# Designing a minibinder against FAM72B

The target is Family with sequence similarity 72 member B, from Electrophorus.

Target sequence: MSTSSFKNKCVSQVNCVYCDSLLCTRGMKAVLLADTEIELFSTDLPPNRTVDFVAGCYSTESCKCKLRDIACLKCGNIVGYHVVAPCKPCLLSCNNGHFWMFNSEAVSTVNRLDASGLNLLLWGDLPELEGSEDESPDSLSEEEYLR

Starting minibinder: PPPFFRRLSFEELLHIYRRVVEVELEERRAAGEPGAGERMSAEELRRFFRSRPAGQLSEEEIERLVAEIAAQ

Co-folded model of the target and the binder:
């Protein structure tokens, strides 16, 4: 587990490129390892109020991940996808554990500033999301990889 | 990589755009707009869909969406 490689990445605000509506306040710039020309912004915070699923799961030709496209709820354009069920090889290629992806061509982004307004907000500066600290003590097999 | 847009079935379009209309109406009510109703008329829906950013819906798709959404 290499958490230090992501702590210094900037936190991006992500907006729909078509209508400028706010989609996400916790974006991380990334690329797919399978095709490094594909740039994405990933997030750990489900964007439940700003996007909805396009019906149906699909898989890519290159792997067995189950994906669902997501569309902006303000204007209806597709802006990315959700990884519903990652395959094991693709978990390694993601590296940051995020399962919500915005295509960089469908969004515009701005790096966020910290509370002082003087410095870029970094992923290492973010508070832990709800549920990450109080890992359930009763699911032993699932918790063994969380250390 | 495949383009992020793909051809959507009418059912997929209808599902998304019902939600888009619901969100727009909620925002109008939250902003306190006078005359903000619980529904858009067919004419209001046409204006709304045509005012969206260019390139997504054809005129045929707009009319089908209007017919289905206004009937609800």
């Amino acid at each position: 587990m290499s958490t230090s490689s992501f702590k210094n990445k900037c936190v991006s605000q992500v907006n729909c490129v078509y209508c400028d509506s706010l989609l996400c306040t916790r974006g991380m710039k990334a690329v797919l390892l399978a095709d490094t020309e594909i740039e994405l912004f990933s997030t750990d915070l489900p964007p439940n109020r700003t996007v909805d699923f396009v019906a149906g799961c699909y898989s890519t030709e290159s792997c067995k991940c189950k994906l669902r496209d997501i569309a902006c709820l303000k204007c209806g354009n597709i802006v990315g996808y959700h990884v519903v069920a990652p395959c094991k090889p693709c978990l390694l290629s993601c590296n940051n554990g995020h399962f919500w992806m915005f295509n960089s061509e469908a969004v515009s982004t701005v790096n966020r500033l910290d509370a002082s307004g003087l410095n870029l907000l970094l992923w290492g500066d973010l508070p832990e999301l709800e549920g990450s600290e109080d890992e359930s003590p009763d699911s032993l097999s699932e918790e063994e990889y969380l250390r | 990589p495949p383009p992020f847009f793909r051809r959507l079935s009418f059912e997929e379009l209808l599902h998304i755009y019902r939600r888009v209309v619901e969100v727009e109406l909620e925002e109008r009510r939250a902003a306190g707009e006078p005359g903000a109703g619980e529904r858009m008329s067919a004419e209001e829906l046409r204006r709304f869909f045509r005012s969206r950013p260019a390139g997504q819906l054809s005129e045929e798709e707009i009319e089908r969406l209007v017919a289905e959404i206004a009937a609800q």

All structures and binding outcomes here are computed, and none has been measured.

Mutant 1. With p.Tyr17Trp + p.Arg19Asn, the design is expected to be a much weaker binder. No reliable pose emerges. In the starting design, binder Tyr17 rests on target Cys75 and Gly76 and hydrogen-bonds to the Cys75 backbone, while binder Arg19 pairs with target Asp52 and leans on Leu73. A bulkier ring or the missing charge could be responsible.

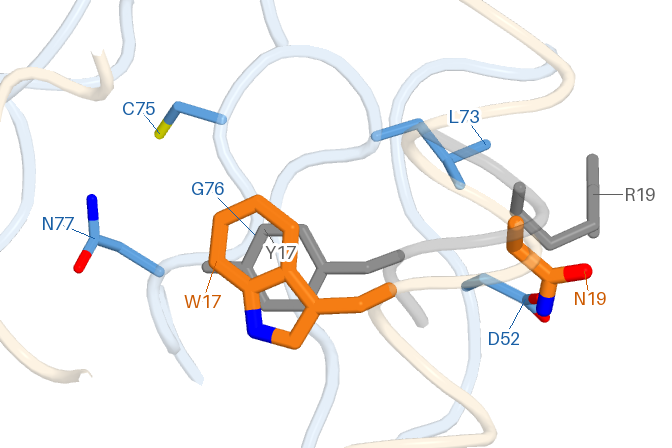
The p.Tyr17Trp + p.Arg19Asn changes near target Asp52, Leu73 and Cys75, with old side chains gray, new ones orange and target residues blue. Throughout, dashed lines are the polar contacts of just the one model drawn; the text counts only contacts that most of the models share.

Mutant 2. The combination p.Glu12Gln + p.His15Thr + p.Gln56Lys is computed to be strongly unfavorable. Binder position 12 keeps target Ala55 but loses Val54, and the short Thr15 gives up the histidine's hydrogen bond to target Asp52. Binder Lys56 only grazes the surface where glutamine bonded to the backbone of target Gly76. These losses apparently outweigh new contacts elsewhere.

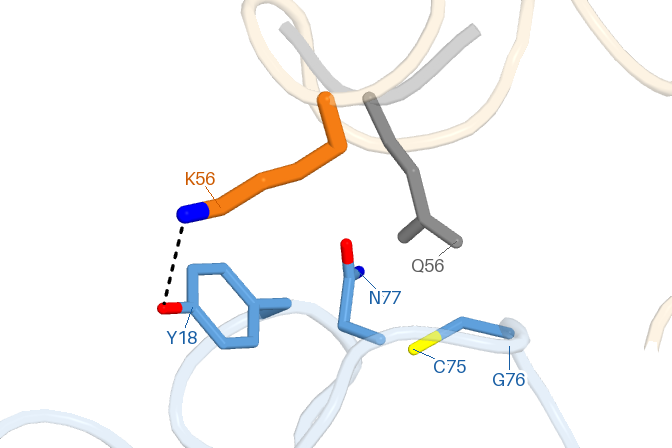
The p.Gln56Lys change beside target Tyr18, Gly76 and Asn77.

Mutant 3. Introducing p.Phe4Asp + p.Val23Lys + p.Glu27Lys is expected to give a far weaker binder. Binder Asp4 abandons the phenylalanine's packing on target Ile78 and Asn103, though Lys23 still reaches target Leu73. Binder Lys27 puts a positive charge beside target Lys74, and the salt bridges to that lysine from binder positions 24 and 27 both disappear. Repulsion and lost packing may each contribute.

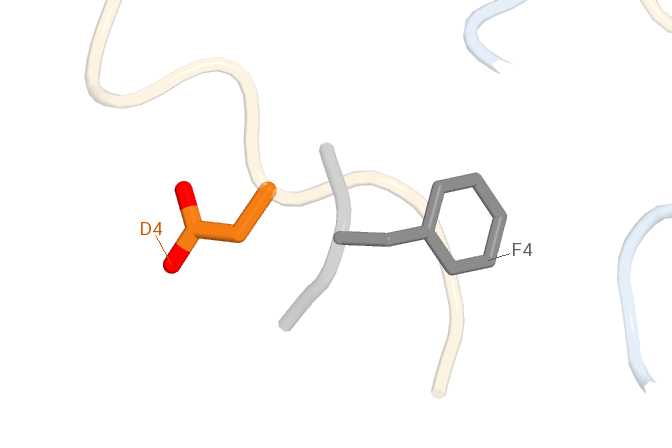
The p.Phe4Asp change in the superimposed binders, with no target residue near enough to draw.

Mutant 4. The set p.Phe4Tyr + p.Ile16Phe + p.Val23Tyr + p.Arg52His is computed to be highly unfavorable. Its placement on the target is uncertain, so the starting design stays. Binder Ile16 fits against target Val54, Ala71 and Gly76, and binder Val23 against Leu73. Aromatic rings might crowd these spots, but the changes at binder positions 4 and 52 could also matter.

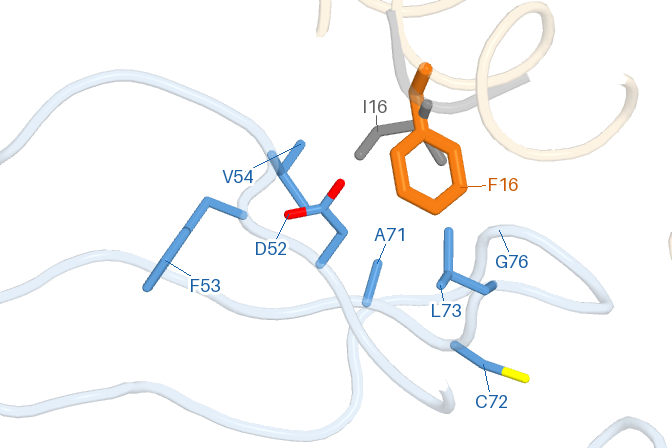
The p.Ile16Phe change among target Val54, Ala71 and Gly76.

Mutant 5. With p.Ala54Ser + p.Gly55Gln, the design is expected to be a stronger binder. Neither original residue holds a steady contact. Now binder Gln55 packs on target Tyr18 and makes a backbone hydrogen bond with Asn77, which binder Ser54 brushes. Binder Pro53 also gains a backbone bond to Asn77, while Gln56 loses its bond to target Gly76. The loop seems better seated, and this becomes the working design.

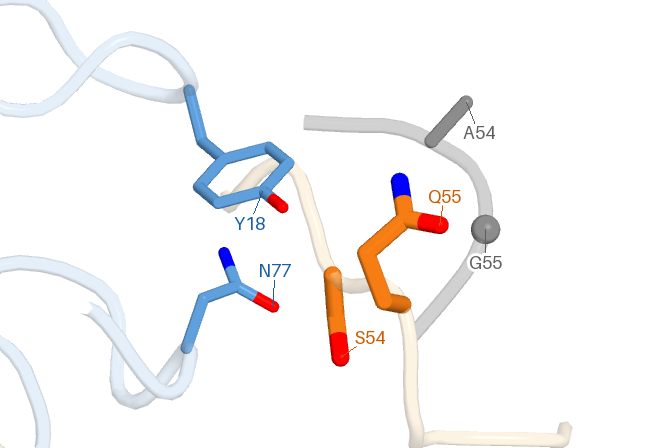
The p.Ala54Ser + p.Gly55Gln changes beside target Tyr18 and Asn77.

Mutant 6. Adding p.Pro1Gln + p.Phe4Pro + p.Phe5Leu + p.Met40Phe is computed to be favorable. The pose shifts, and binder Leu5 takes over the patch Phe4 occupied, covering target Ile78, Asn103 and Ala106 as well as Val79. Binder Gln1 and Pro3 engage target Tyr18, Pro2 meets target Val17, and binder Phe40 makes no lasting contact. The rearranged N-terminus plausibly explains the gain, and all four changes enter the working design.

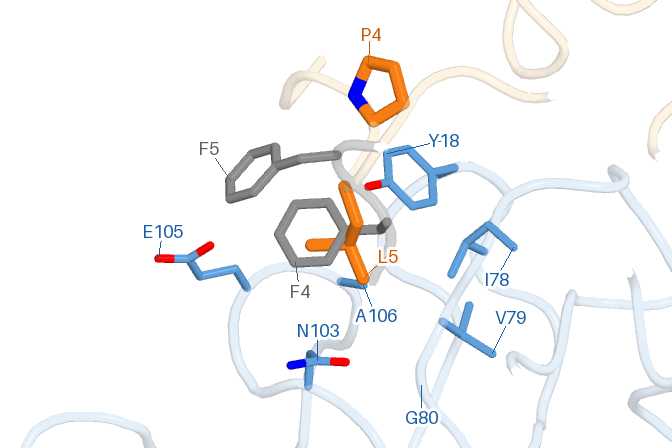
The p.Phe4Pro + p.Phe5Leu changes near target Tyr18, Ile78, Val79 and Ala106.

Mutant 7. A stronger binder is expected from p.Arg7Pro + p.Tyr17Phe + p.Arg52Asp. Binder Phe17 keeps the packing on target Cys75 and Gly76, suggesting the tyrosine's hydroxyl is dispensable. Binder Arg52 sits near target Lys74 in the preceding pose, so aspartate may relieve repulsion, although it makes only glancing contact. Position 7 has no steady partner either way, and binder Gln56 gains a hydrogen bond to target Asn77. This mutant becomes the working design.

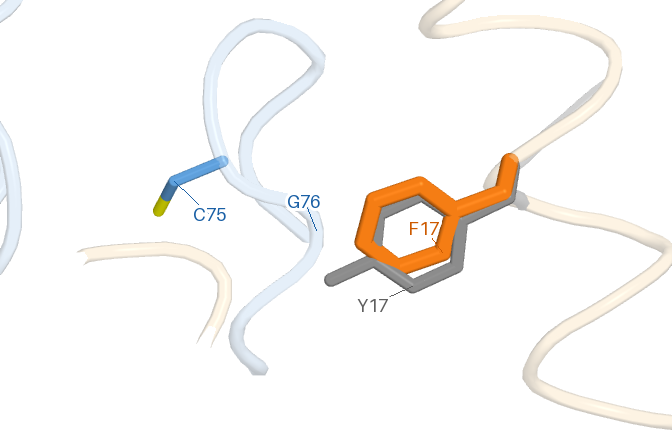
The p.Tyr17Phe change against target Cys75 and Gly76.

Mutant 8. The pair p.Arg19Leu + p.Val20Phe is computed to be very unfavorable. The binder adopts a different pose, with its Phe20 on target Lys66, Ala85, Pro86 and Cys87. Both positions leave target Leu73, and the salt bridge to target Asp52 is gone. The original site may need the charge, the compact valine or both.

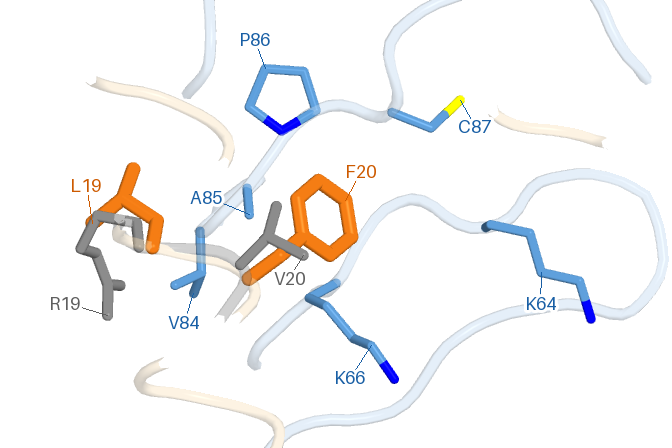
The p.Arg19Leu + p.Val20Phe changes in the superimposed binders, near target Lys66, Ala85 and Pro86.

Mutant 9. Carrying p.Leu5Arg + p.Ala42Glu + p.Ser54Ala + p.Gln55Arg, the design is expected to be a weaker binder. Binder Arg5 leaves the largely nonpolar patch around target Ile78, a likely cost. Binder Ala54 preserves the backbone bond to target Asn77, Arg55 adds a bond to the backbone of target Lys74, and Glu42 has no steady contact. The working design stands.

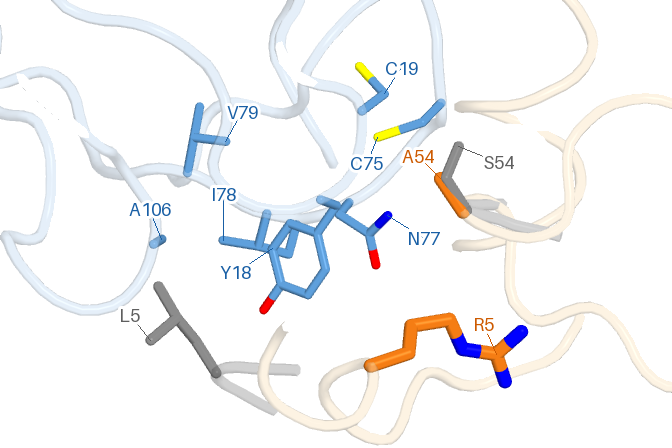
The p.Leu5Arg + p.Ser54Ala changes near target Cys19, Asn77 and Ile78.

Mutant 10. Together, p.Leu5Thr + p.Arg19Met + p.Gln55Ser are computed to be severely unfavorable. No dependable complex is predicted. Threonine may be too short for the patch binder Leu5 covers, methionine cannot form a salt bridge with target Asp52, and serine may not reach target Cys75 as binder Gln55 now does.

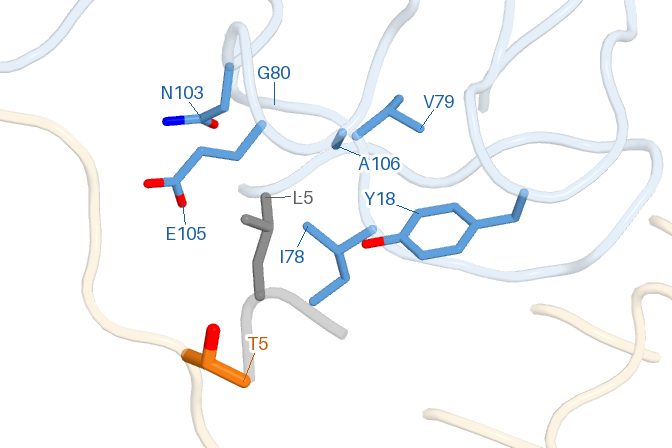
The p.Leu5Thr change overlaid on the working design's pose, near target Ile78, Val79 and Ala106.

Mutant 11. The changes p.Leu8Asn + p.Val20Ser + p.Val23Ile + p.Glu24Tyr are expected to make a much weaker binder. Binder Asn8 lets go of target Ile78, and Tyr24 loses the salt bridge to target Lys74. Binder Ser20 trades packing on target Leu73 for a bond to its backbone, while Ile23 moves to target Arg49. The new hydrogen bonds seem poor compensation for lost nonpolar cover and charge pairing.

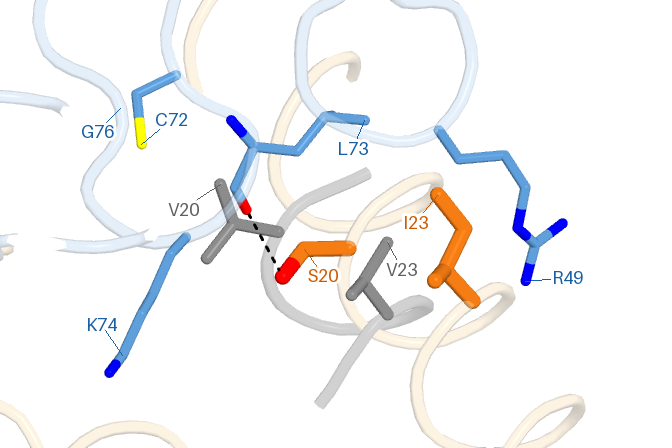
The p.Val20Ser + p.Val23Ile changes near target Arg49, Leu73 and Lys74.

Mutant 12. For p.Leu5Trp + p.Ile16Asn + p.Ser54Trp, the computed effect is strongly unfavorable. The binder finds no convincing position. Asparagine puts a polar group where binder Ile16 lies against target Asp52, Ala71 and Gly76. The tryptophans may also be too large, both at the Ile78 patch and where binder Ser54 nestles against target Cys19 and Asn77.

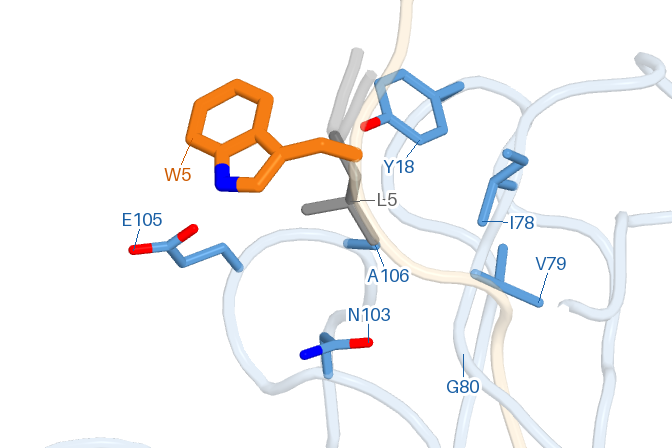
The p.Leu5Trp change overlaid on the working design's pose, near target Ile78, Val79 and Asn103.

Mutant 13. With p.Leu5Phe + p.His15Ser, a far weaker binder is expected. The restored binder Phe5 touches target Ile78 and Asn103 but misses Val79 and Ala106, and the N-terminal packing on target Val17 and Tyr18 loosens. Binder Ser15 loses the histidine's packing on target Val54 and its bond to the Phe53 backbone. Leucine's shape and histidine's reach may both matter.

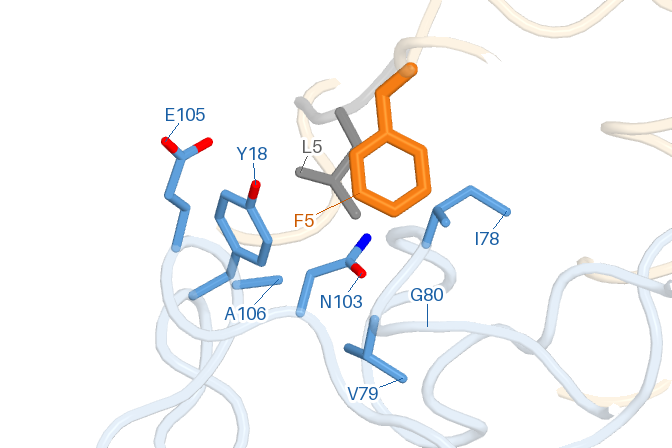
The p.Leu5Phe change near target Ile78, Val79, Asn103 and Ala106.

Mutant 14. Combining p.Pro2Trp + p.Glu12Ile + p.Ser54Ile + p.Gln56Phe is computed to be highly unfavorable. With no trustworthy pose, the cause stays open. Phenylalanine cannot reproduce binder Gln56's side-chain hydrogen bonding, and the other changes may disturb packing on target Val17, Tyr18, Cys19 and Val54.

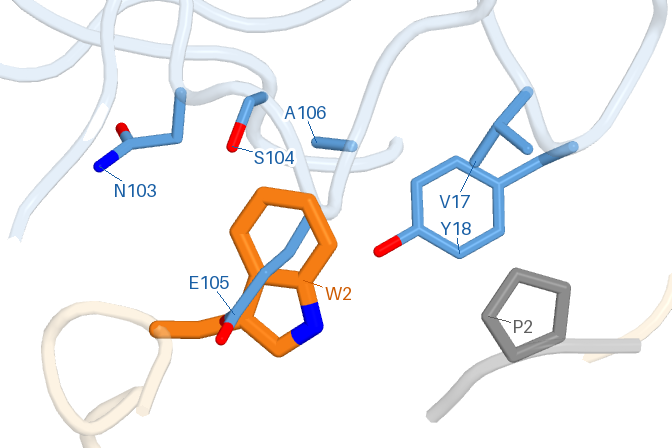
The p.Pro2Trp change overlaid on the working design's pose, near target Val17 and Tyr18.

Mutant 15. The design bearing p.Gln1Met + p.Pro2Leu + p.Phe17Ile + p.Val20Ala is expected to be a much weaker binder. Its docking is unresolved. Binder position 17 loses the ring that covers target Cys75 and Gly76, and alanine offers less surface to target Leu73. Replacing binder Pro2 may also loosen the segment beside target Tyr18.

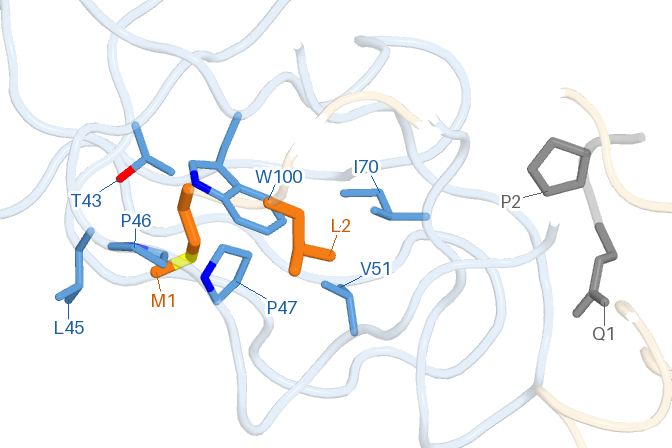
The p.Gln1Met + p.Pro2Leu changes overlaid on the working design's pose, near target Leu45, Pro46 and Trp100.

Mutant 16. The trio p.Arg19Asn + p.Glu24Asn + p.Glu27Lys is computed to be very unfavorable. No credible pose results. The changes remove the binder charges that pair with target Asp52 and Lys74 and introduce a lysine that could repel Lys74, so lost charge complementarity is a likely explanation.

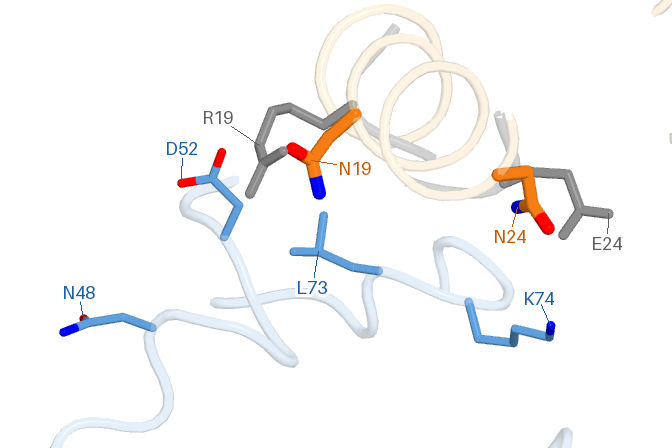
The p.Arg19Asn + p.Glu24Asn changes overlaid on the working design's pose, near target Asp52 and Lys74.

The best design is mutant 7, which also carries the changes of mutants 5 and 6. It has a confidently modelled interface and is expected to be a much stronger binder than the starting design.

Final sequence: QPPPLRPLSFEELLHIFRRVVEVELEERRAAGEPGAGERFSAEELRRFFRSDPSQQLSEEEIERLVAEIAAQ

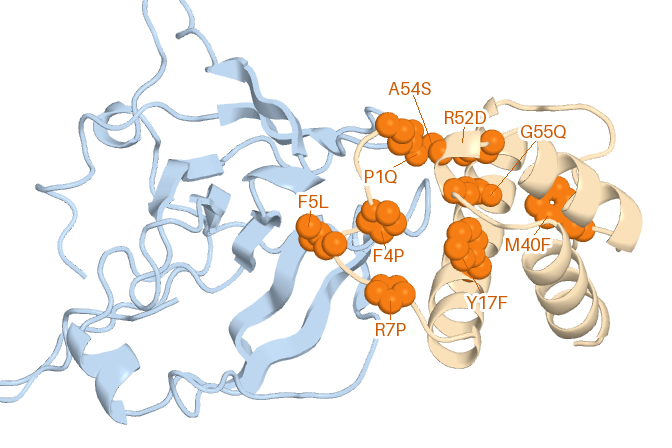
The final complex, with the target pale blue, the binder pale orange and side chains that differ from the start as orange spheres.

Because every mutant combines changes, the preferences of individual positions are inferences. The predictions favor a binder helix with compact nonpolar side chains, Ile16, Val20 and Val23, over target Ala71 and Leu73, and a phenylalanine at 17 over target Cys75 and Gly76. Around that core, they favor Glu12 and His15 against target Val54, Arg19 opposite target Asp52, and Glu24 and Glu27 opposite target Lys74.

In the loops, the predictions favor binder Leu5 and Leu8 on target Ile78, Arg6 paired with target Asp69, and the proline-rich N-terminus along target Val17 and Tyr18. A small residue at binder position 54, followed by glutamines, suits the surface around target Cys19, Cys75 and Asn77.

The features to avoid are those of the poorer predicted binders: positive charge at binder position 27, loss of Arg19, short polar replacements for His15, polar or bulky residues at 16 and 20, and, in the final arrangement, polar, charged or aromatic replacements for Leu5.